Designing a minibinder against a bacterial CheW-like domain

An arginine on a loop stands out at this site on the target, a bacterial CheW-like domain-containing protein. The starting design, an 82-residue helical minibinder, reaches it with aspartates from separate helices and rests a leucine against it. All structures and binding changes described here come from computation on predicted interfaces, not from measurement.

Target sequence: MEKRNMESKEERQILVFRLGSEELGLDISCVREVLRPQEICPLPKAPQFVEGVINLRGQIVALIDLRKKLHAKAIEDEPRRIIVCKVNQFIVGFTVNSLKGIIALSRKEIKPPPEVMEGQREAEVLSGIASVGGRMIPILNVEHLLTKKEAGDLAAVEP

Starting binder: GPSREQVEEIIEEIYREFQELQKVLAKFNPSKLFDNFKDYVSAIIKRLGVTADQLLEVLQSLDEDRYDRKFRIALKVALDLQ

In silico complex, binder last:
Amino acid sequence: MEKRNMESKEERQILVFRLGSEELGLDISCVREVLRPQEICPLPKAPQFVEGVINLRGQIVALIDLRKKLHAKAIEDEPRRIIVCKVNQFIVGFTVNSLKGIIALSRKEIKPPPEVMEGQREAEVLSGIASVGGRMIPILNVEHLLTKKEAGDLAAVEP
Amino acid sequence: GPSREQVEEIIEEIYREFQELQKVLAKFNPSKLFDNFKDYVSAIIKRLGVTADQLLEVLQSLDEDRYDRKFRIALKVALDLQ
Repeated sequence: MEKRNMESKEERQILVFRLGSEELGLDISCVREVLRPQEICPLPKAPQFVEGVINLRGQIVALIDLRKKLHAKAIEDEPRRIIVCKVNQFIVGFTVNSLKGIIALSRKEIKPPPEVMEGQREAEVLSGIASVGGRMIPILNVEHLLTKKEAGDLAAVEP
Repeated sequence: GPSREQVEEIIEEIYREFQELQKVLAKFNPSKLFDNFKDYVSAIIKRLGVTADQLLEVLQSLDEDRYDRKFRIALKVALDLQ
């Protein structure tokens, strides 16, 4: 009972989703909204990782192709979902294949990425790795997904 | 089928249950919060003859500040999994 009260104060809620054949997570504290597929307005001059924009209640929101950012294998035939997040000063959407649920994790259940991954881009964009039911779920650090240049390019798209 | 006002009342009932689950499970089994909530939402849909789409439609029409962000996201994910 006592240990659970302390662990619940450090608990994080993670939105679990599928990207290709992988399961990943996002801390729900940065999630603004979850959307079903919408018509995407392409931007011909946008950076390659940007799929386009959507209009969310009058606000223009850039959609980031998370598969390209993470070099994930694309599954083109499945319905897509949009996870809208606040990233620093931006509101952006990440397109994913499906949602899997929300899990609550203590700090003990989230471990740093393995040392073998040090120096790799994949490790740089993770805040940790959770082990849930024998499955490993990498947790994204959304504030590390964009370089300073990419954030600047995105600011030009979202006036 | 249920009216928009009736669907709003159902969402309010679901919100109260979400708050109660948070209080109870935060002490004992916080990792079970979403699964219990999802099962409750499924039961409401079945018992009251409301659809996930009807709930989602009304939820999306409400002011963003009407319900806290964690509830709105949890309900949308639960409805998506129906």

That arginine is the target's Arg36. Nearby, binder helix 4 lies across a largely nonpolar patch formed by the target's Leu15, Ile28, Val31, Gly101 and Ile102. Each candidate below makes one or more changes to the best binder so far, the incumbent, and is compared with it.

1. The binder is modified by changing leucine 79 to threonine, and its predicted affinity for the target falls. Leu79, in helix 4, only grazes the target's Arg36, yet with threonine the binder cannot be placed reliably. So marginal a contact hardly explains this, though threonine's branched side chain may unsettle the helix. The starting design remains the incumbent.

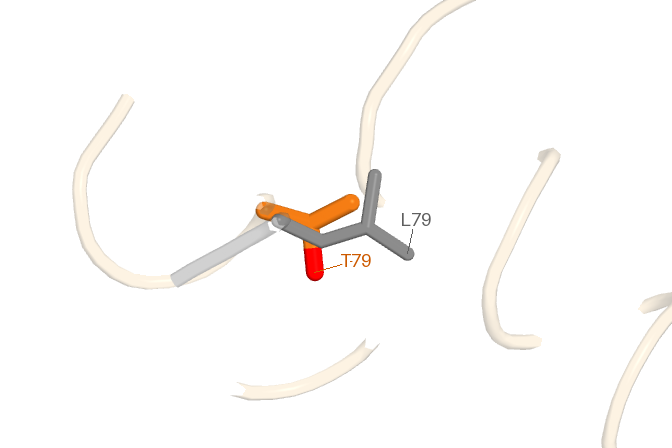
Leucine 79 to threonine, with the old side chain gray and the new one orange; target residues, blue in close-ups, are too distant to appear here. Throughout, dashed lines are the polar contacts of just the one model drawn; a bond that most other predictions lack is treated as absent in the text.

2. Here phenylalanine 28 to tryptophan is examined, and modelled binding is essentially unaffected. The binder's Phe28, in helix 1, just brushes the target's Arg4, and the larger ring finds no lasting partner. Extra aromatic surface seems to have little to cover here, so the change is dropped.

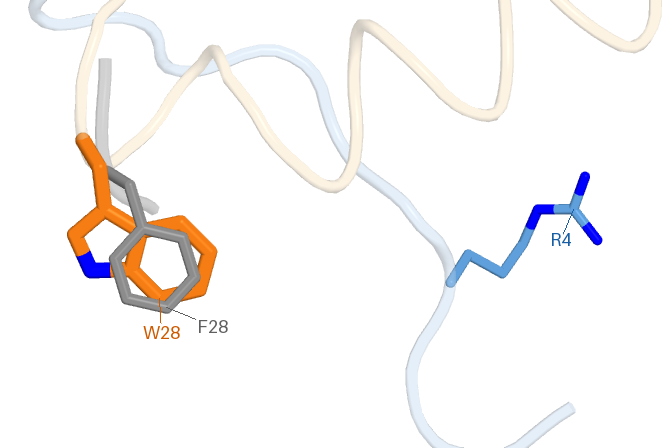
Phenylalanine 28 to tryptophan, shown with the target's Arg4.

3. Change asparagine 29 to glutamine and you get no real shift in predicted binding. Neither amide keeps hold of the target from this binder loop, which probably explains why the added length matters so little. Asn29 stays.

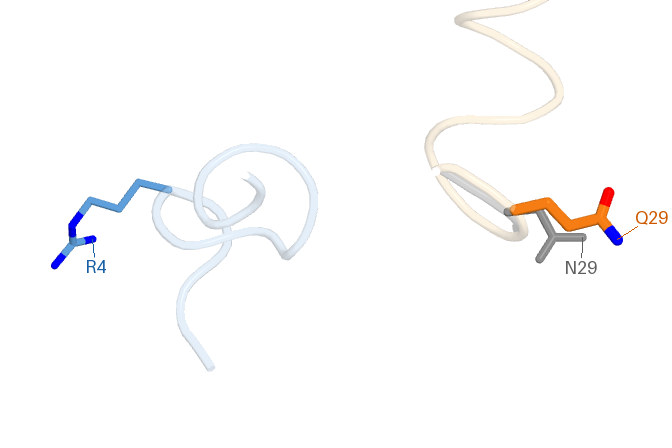
Asparagine 29 to glutamine, shown with the target's Arg4.

4. For glutamate 64 to leucine together with aspartate 80 to alanine, computed binding is lower. In the incumbent, the loop residue Glu64 forms a salt bridge with the target's Arg57 while lying near its like-charged Glu33. Asp80, in binder helix 4, pairs with the target's Arg36 and Arg81. With both acids replaced, no dependable binding arrangement emerges. Lost charge pairing is a plausible cause, but this candidate cannot separate the changes. Neither is kept.

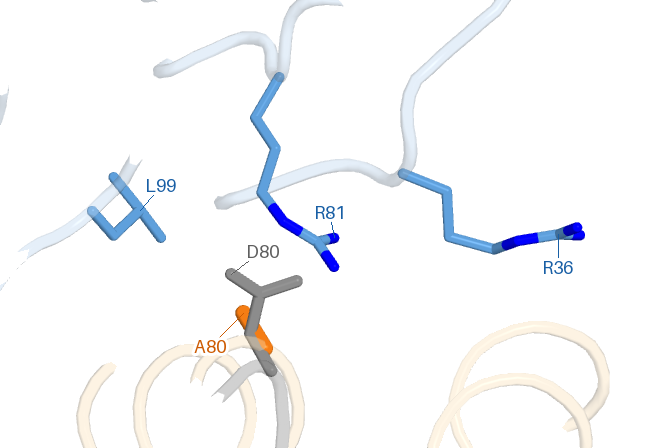
Aspartate 80 to alanine, with the target's Arg36, Arg81 and Leu99.

5. The change is alanine 74 to tyrosine, and the computed verdict is strongly stabilizing for binding. Ala74, in helix 4, scarcely reaches the target's Ile102. Tyrosine lies against the target's Ile28 and Ile102 and forms a hydrogen bond with its Gln13. The ring probably covers nonpolar surface that a methyl group leaves exposed. This candidate becomes the incumbent.

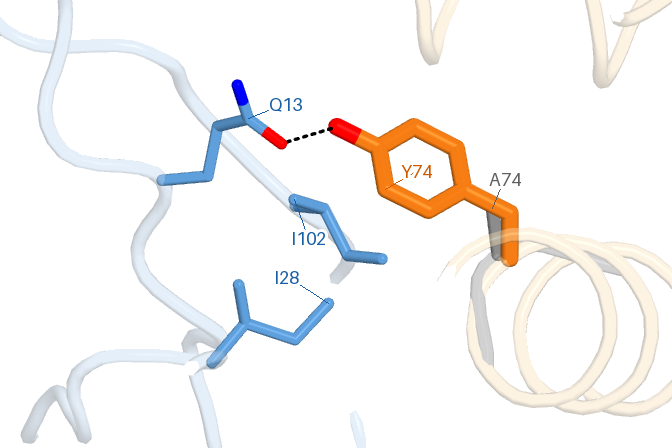
Alanine 74 to tyrosine, with the target's Gln13, Ile28 and Ile102.

6. The binder is altered by changing isoleucine 73 to threonine, and its expected affinity falls sharply. From helix 4, Ile73 presses against the target's Ile28, Val31 and Glu33, whereas threonine retains only Ile28. Elsewhere, binder Leu56 leaves target Arg36, and binder Lys76 leaves target Val34. The binder's Arg69 loses its hydrogen bond to the target's Ile28 backbone and sits near the positive charge of target Arg32. A smaller, polar side chain appears to suit this greasy patch poorly and to loosen its neighbours. Ile73 stays.

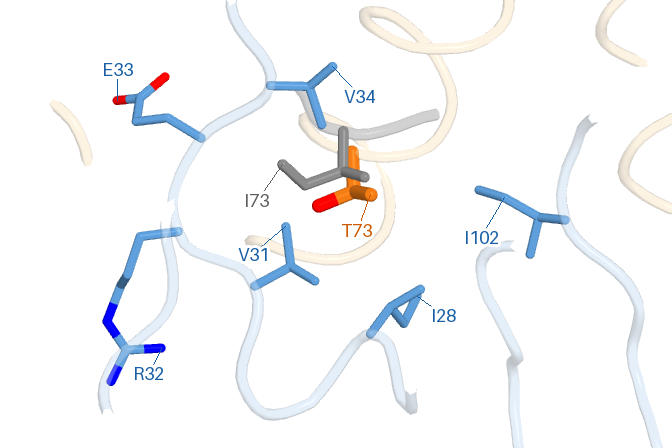
Isoleucine 73 to threonine, among target residues including Ile28, Val31, Glu33 and Val34.

7. Here arginine 69 to aspartate is examined, and predicted binding is diminished. Arg69, in helix 4, forms hydrogen bonds to the backbone of the target's Ile28 and Val31 and leans on its Ser29 and Arg32. Aspartate merely skims Arg32, and binder Ile73 loses touch with target Ile28. An acid might look attractive beside a target arginine, but this one is short and cannot donate hydrogen bonds to backbone carbonyls, which likely matters more. The incumbent stands.

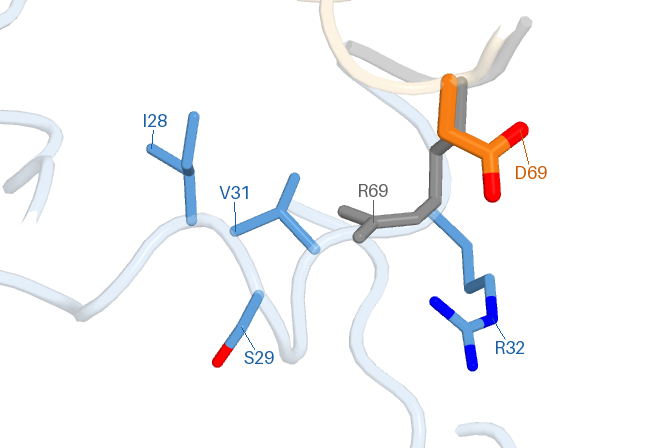
Arginine 69 to aspartate, with the target's Ile28, Ser29, Val31 and Arg32.

8. Change aspartate 80 to serine and you get a steep decline in modelled binding. The binder's Asp80 makes salt bridges with the target's Arg36 and Arg81 and fits against Arg81 and Leu99. Serine keeps only glancing contact with Arg81 and Leu99, and new packing between binder Ile73 and target Val34 does not compensate. This positive corner of the target apparently needs a negative partner, and Asp80 is retained.

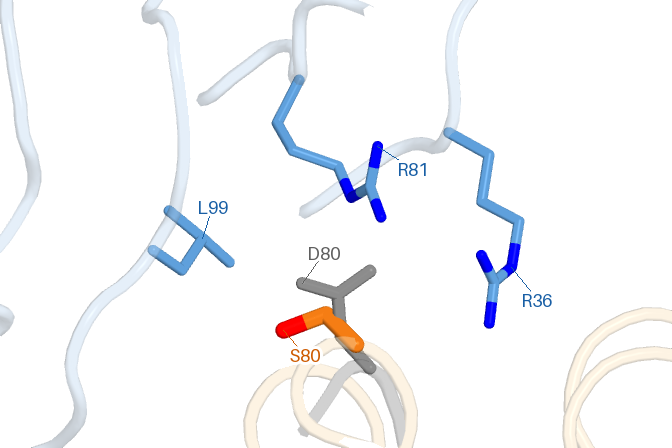
Aspartate 80 to serine, with the target's Arg36, Arg81 and Leu99.

9. For glutamine 60 to glutamate, predicted binding is higher. Gln60, in helix 3, has no persistent contact with the target. Glutamate sits near the target's Glu33, which should repel it, and binder Ile73 stops touching that same residue. These contacts do not explain the gain. Glu60 is carried forward in the new incumbent.

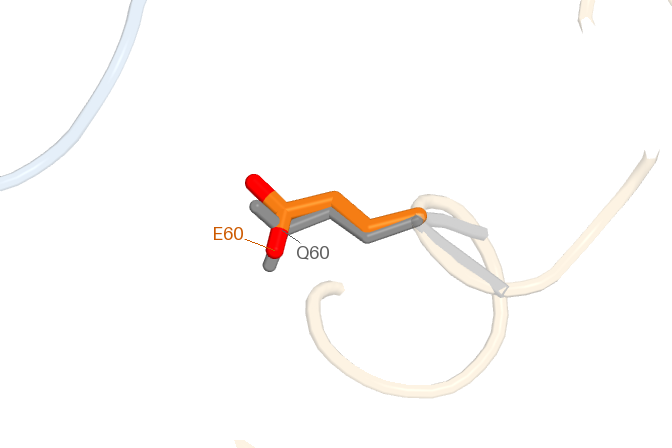
Glutamine 60 to glutamate, with no target residue near enough to draw.

10. The changes are glutamate 12 to arginine and phenylalanine 28 to asparagine, and the computed verdict is stabilizing for binding. Both positions lie in binder helix 1, and neither engages the target steadily before or after. One change reverses a charge and the other trades a nonpolar ring for a small amide, so the effect may act through the binder's own surface or fold. Neither can be credited alone, and both enter the incumbent.

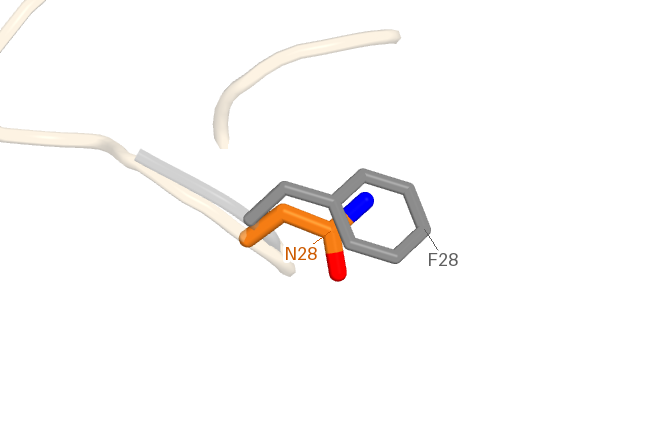
Phenylalanine 28 to asparagine, with no target residue close enough to show.

11. The binder is modified by changing isoleucine 73 to leucine, and its predicted affinity holds about steady. Leucine preserves the contacts with the target's Ile28 and Val31 and also reaches its Val34. Set beside the threonine result, this suggests that nonpolar bulk matters more than where the side chain branches. The incumbent keeps Ile73.

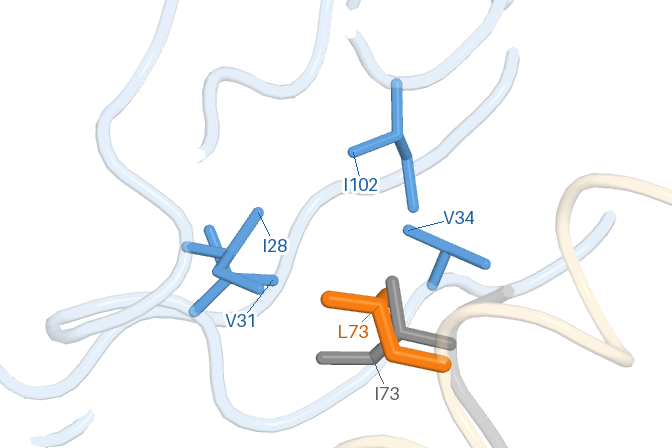
Isoleucine 73 to leucine, with the target's Ile28, Val31, Val34 and Ile102.

12. Here glutamate 64 to leucine is examined alone, and computed binding is largely unaffected. Leucine replaces the salt bridge to target Arg57 with packing and removes the like charge near target Glu33, while binder Lys70 settles against target Gln13. Losses and gains may cancel. Although the incumbent has changed since candidate 4, this points to the removal of Asp80 as the likelier problem there. Glu64 stays.

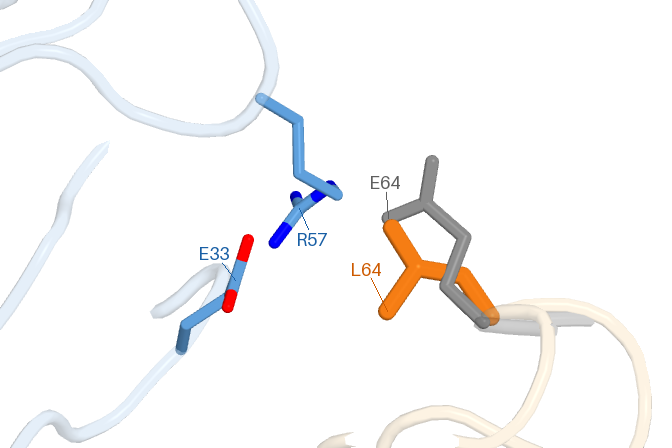
Glutamate 64 to leucine, with the target's Glu33 and Arg57.

13. Change glutamate 64 to lysine and you get no clear shift in expected binding. The electrostatic roles swap: lysine forms a salt bridge with the target's Glu33 but lies near its positive Arg57. With opposite target charges so close, either sign on this binder loop probably brings both attraction and repulsion. The change is not kept.

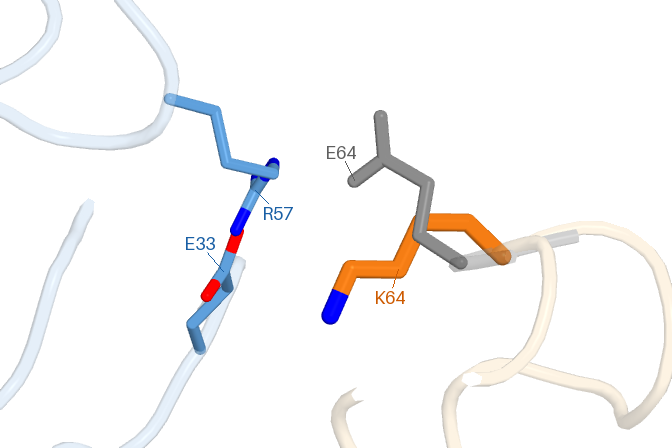
Glutamate 64 to lysine, with the target's Glu33 and Arg57.

14. For tyrosine 74 to phenylalanine, modelled binding is roughly steady. In this incumbent, Tyr74 forms a hydrogen bond with the target's Gln13 and rests on its Ile102. Phenylalanine gives up that bond but touches both Ile28 and Ile102 of the target. The ring therefore seems to supply most of the advantage over alanine. Tyr74 remains.

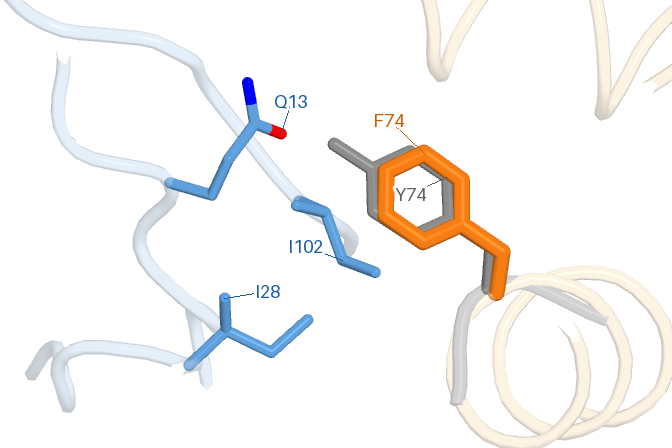
Tyrosine 74 to phenylalanine, with the target's Gln13, Ile28 and Ile102.

15. The change is arginine 69 to serine, and the computed verdict is destabilizing for binding. Arginine's hydrogen bonds to the target backbone at Ile28 and Val31 disappear, and serine makes no stable contact in their place. Binder Lys70 also loses its hydrogen bond to target Gln13. Since neutral and acidic replacements both fare worse, arginine's reach and hydrogen bond donors are probably what count. The change is discarded.

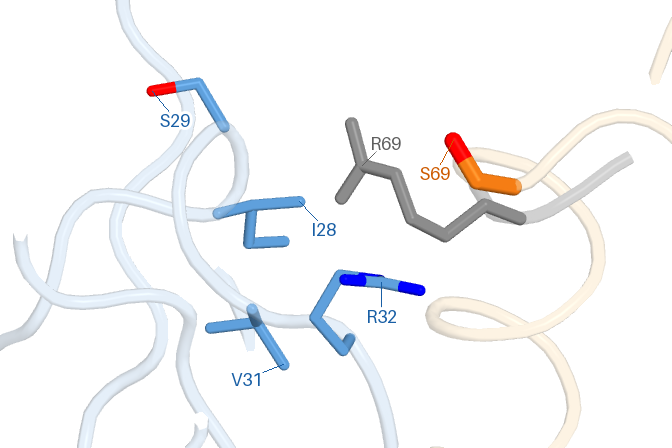
Arginine 69 to serine, with the target's Ile28, Ser29, Val31 and Arg32.

The best design overall is candidate 10, which carries alanine 74 to tyrosine, glutamine 60 to glutamate, glutamate 12 to arginine and phenylalanine 28 to asparagine. It is predicted to bind far better than the start, and its interface is modelled with confidence.

Final binder: GPSREQVEEIIREIYREFQELQKVLAKNNPSKLFDNFKDYVSAIIKRLGVTADQLLEVLESLDEDRYDRKFRIYLKVALDLQ

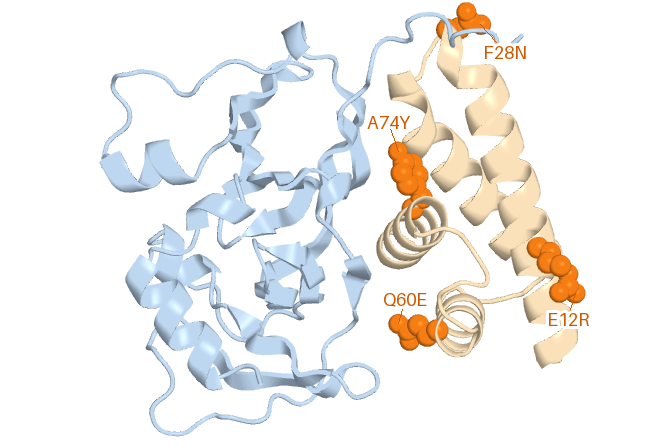
The final complex, with the target pale blue, the binder pale orange and side chains that differ from the start as orange spheres.

Against this target, the predictions favor an interface carried by binder helix 4. Position 73 wants a sizeable aliphatic side chain against the target's Ile28 and Val31, and position 74 an aromatic ring over its Ile102. Position 69 favors arginine, reaching the target backbone, and position 80 aspartate, beside the target's Arg81. Binder Phe34 and Val77 also cover the nonpolar patch, though neither is varied.

Around that core, the predictions favor glutamate at binder position 60, perhaps because in the final model it joins Asp53 in pairing with the target's Arg36. Binder Arg12 and Asn28 are favored together for reasons the contacts leave open, while position 64 accepts glutamate, leucine or lysine. The changes to avoid are those that shorten Arg69, make position 73 small and polar, remove the charge at 80 or put threonine at 79.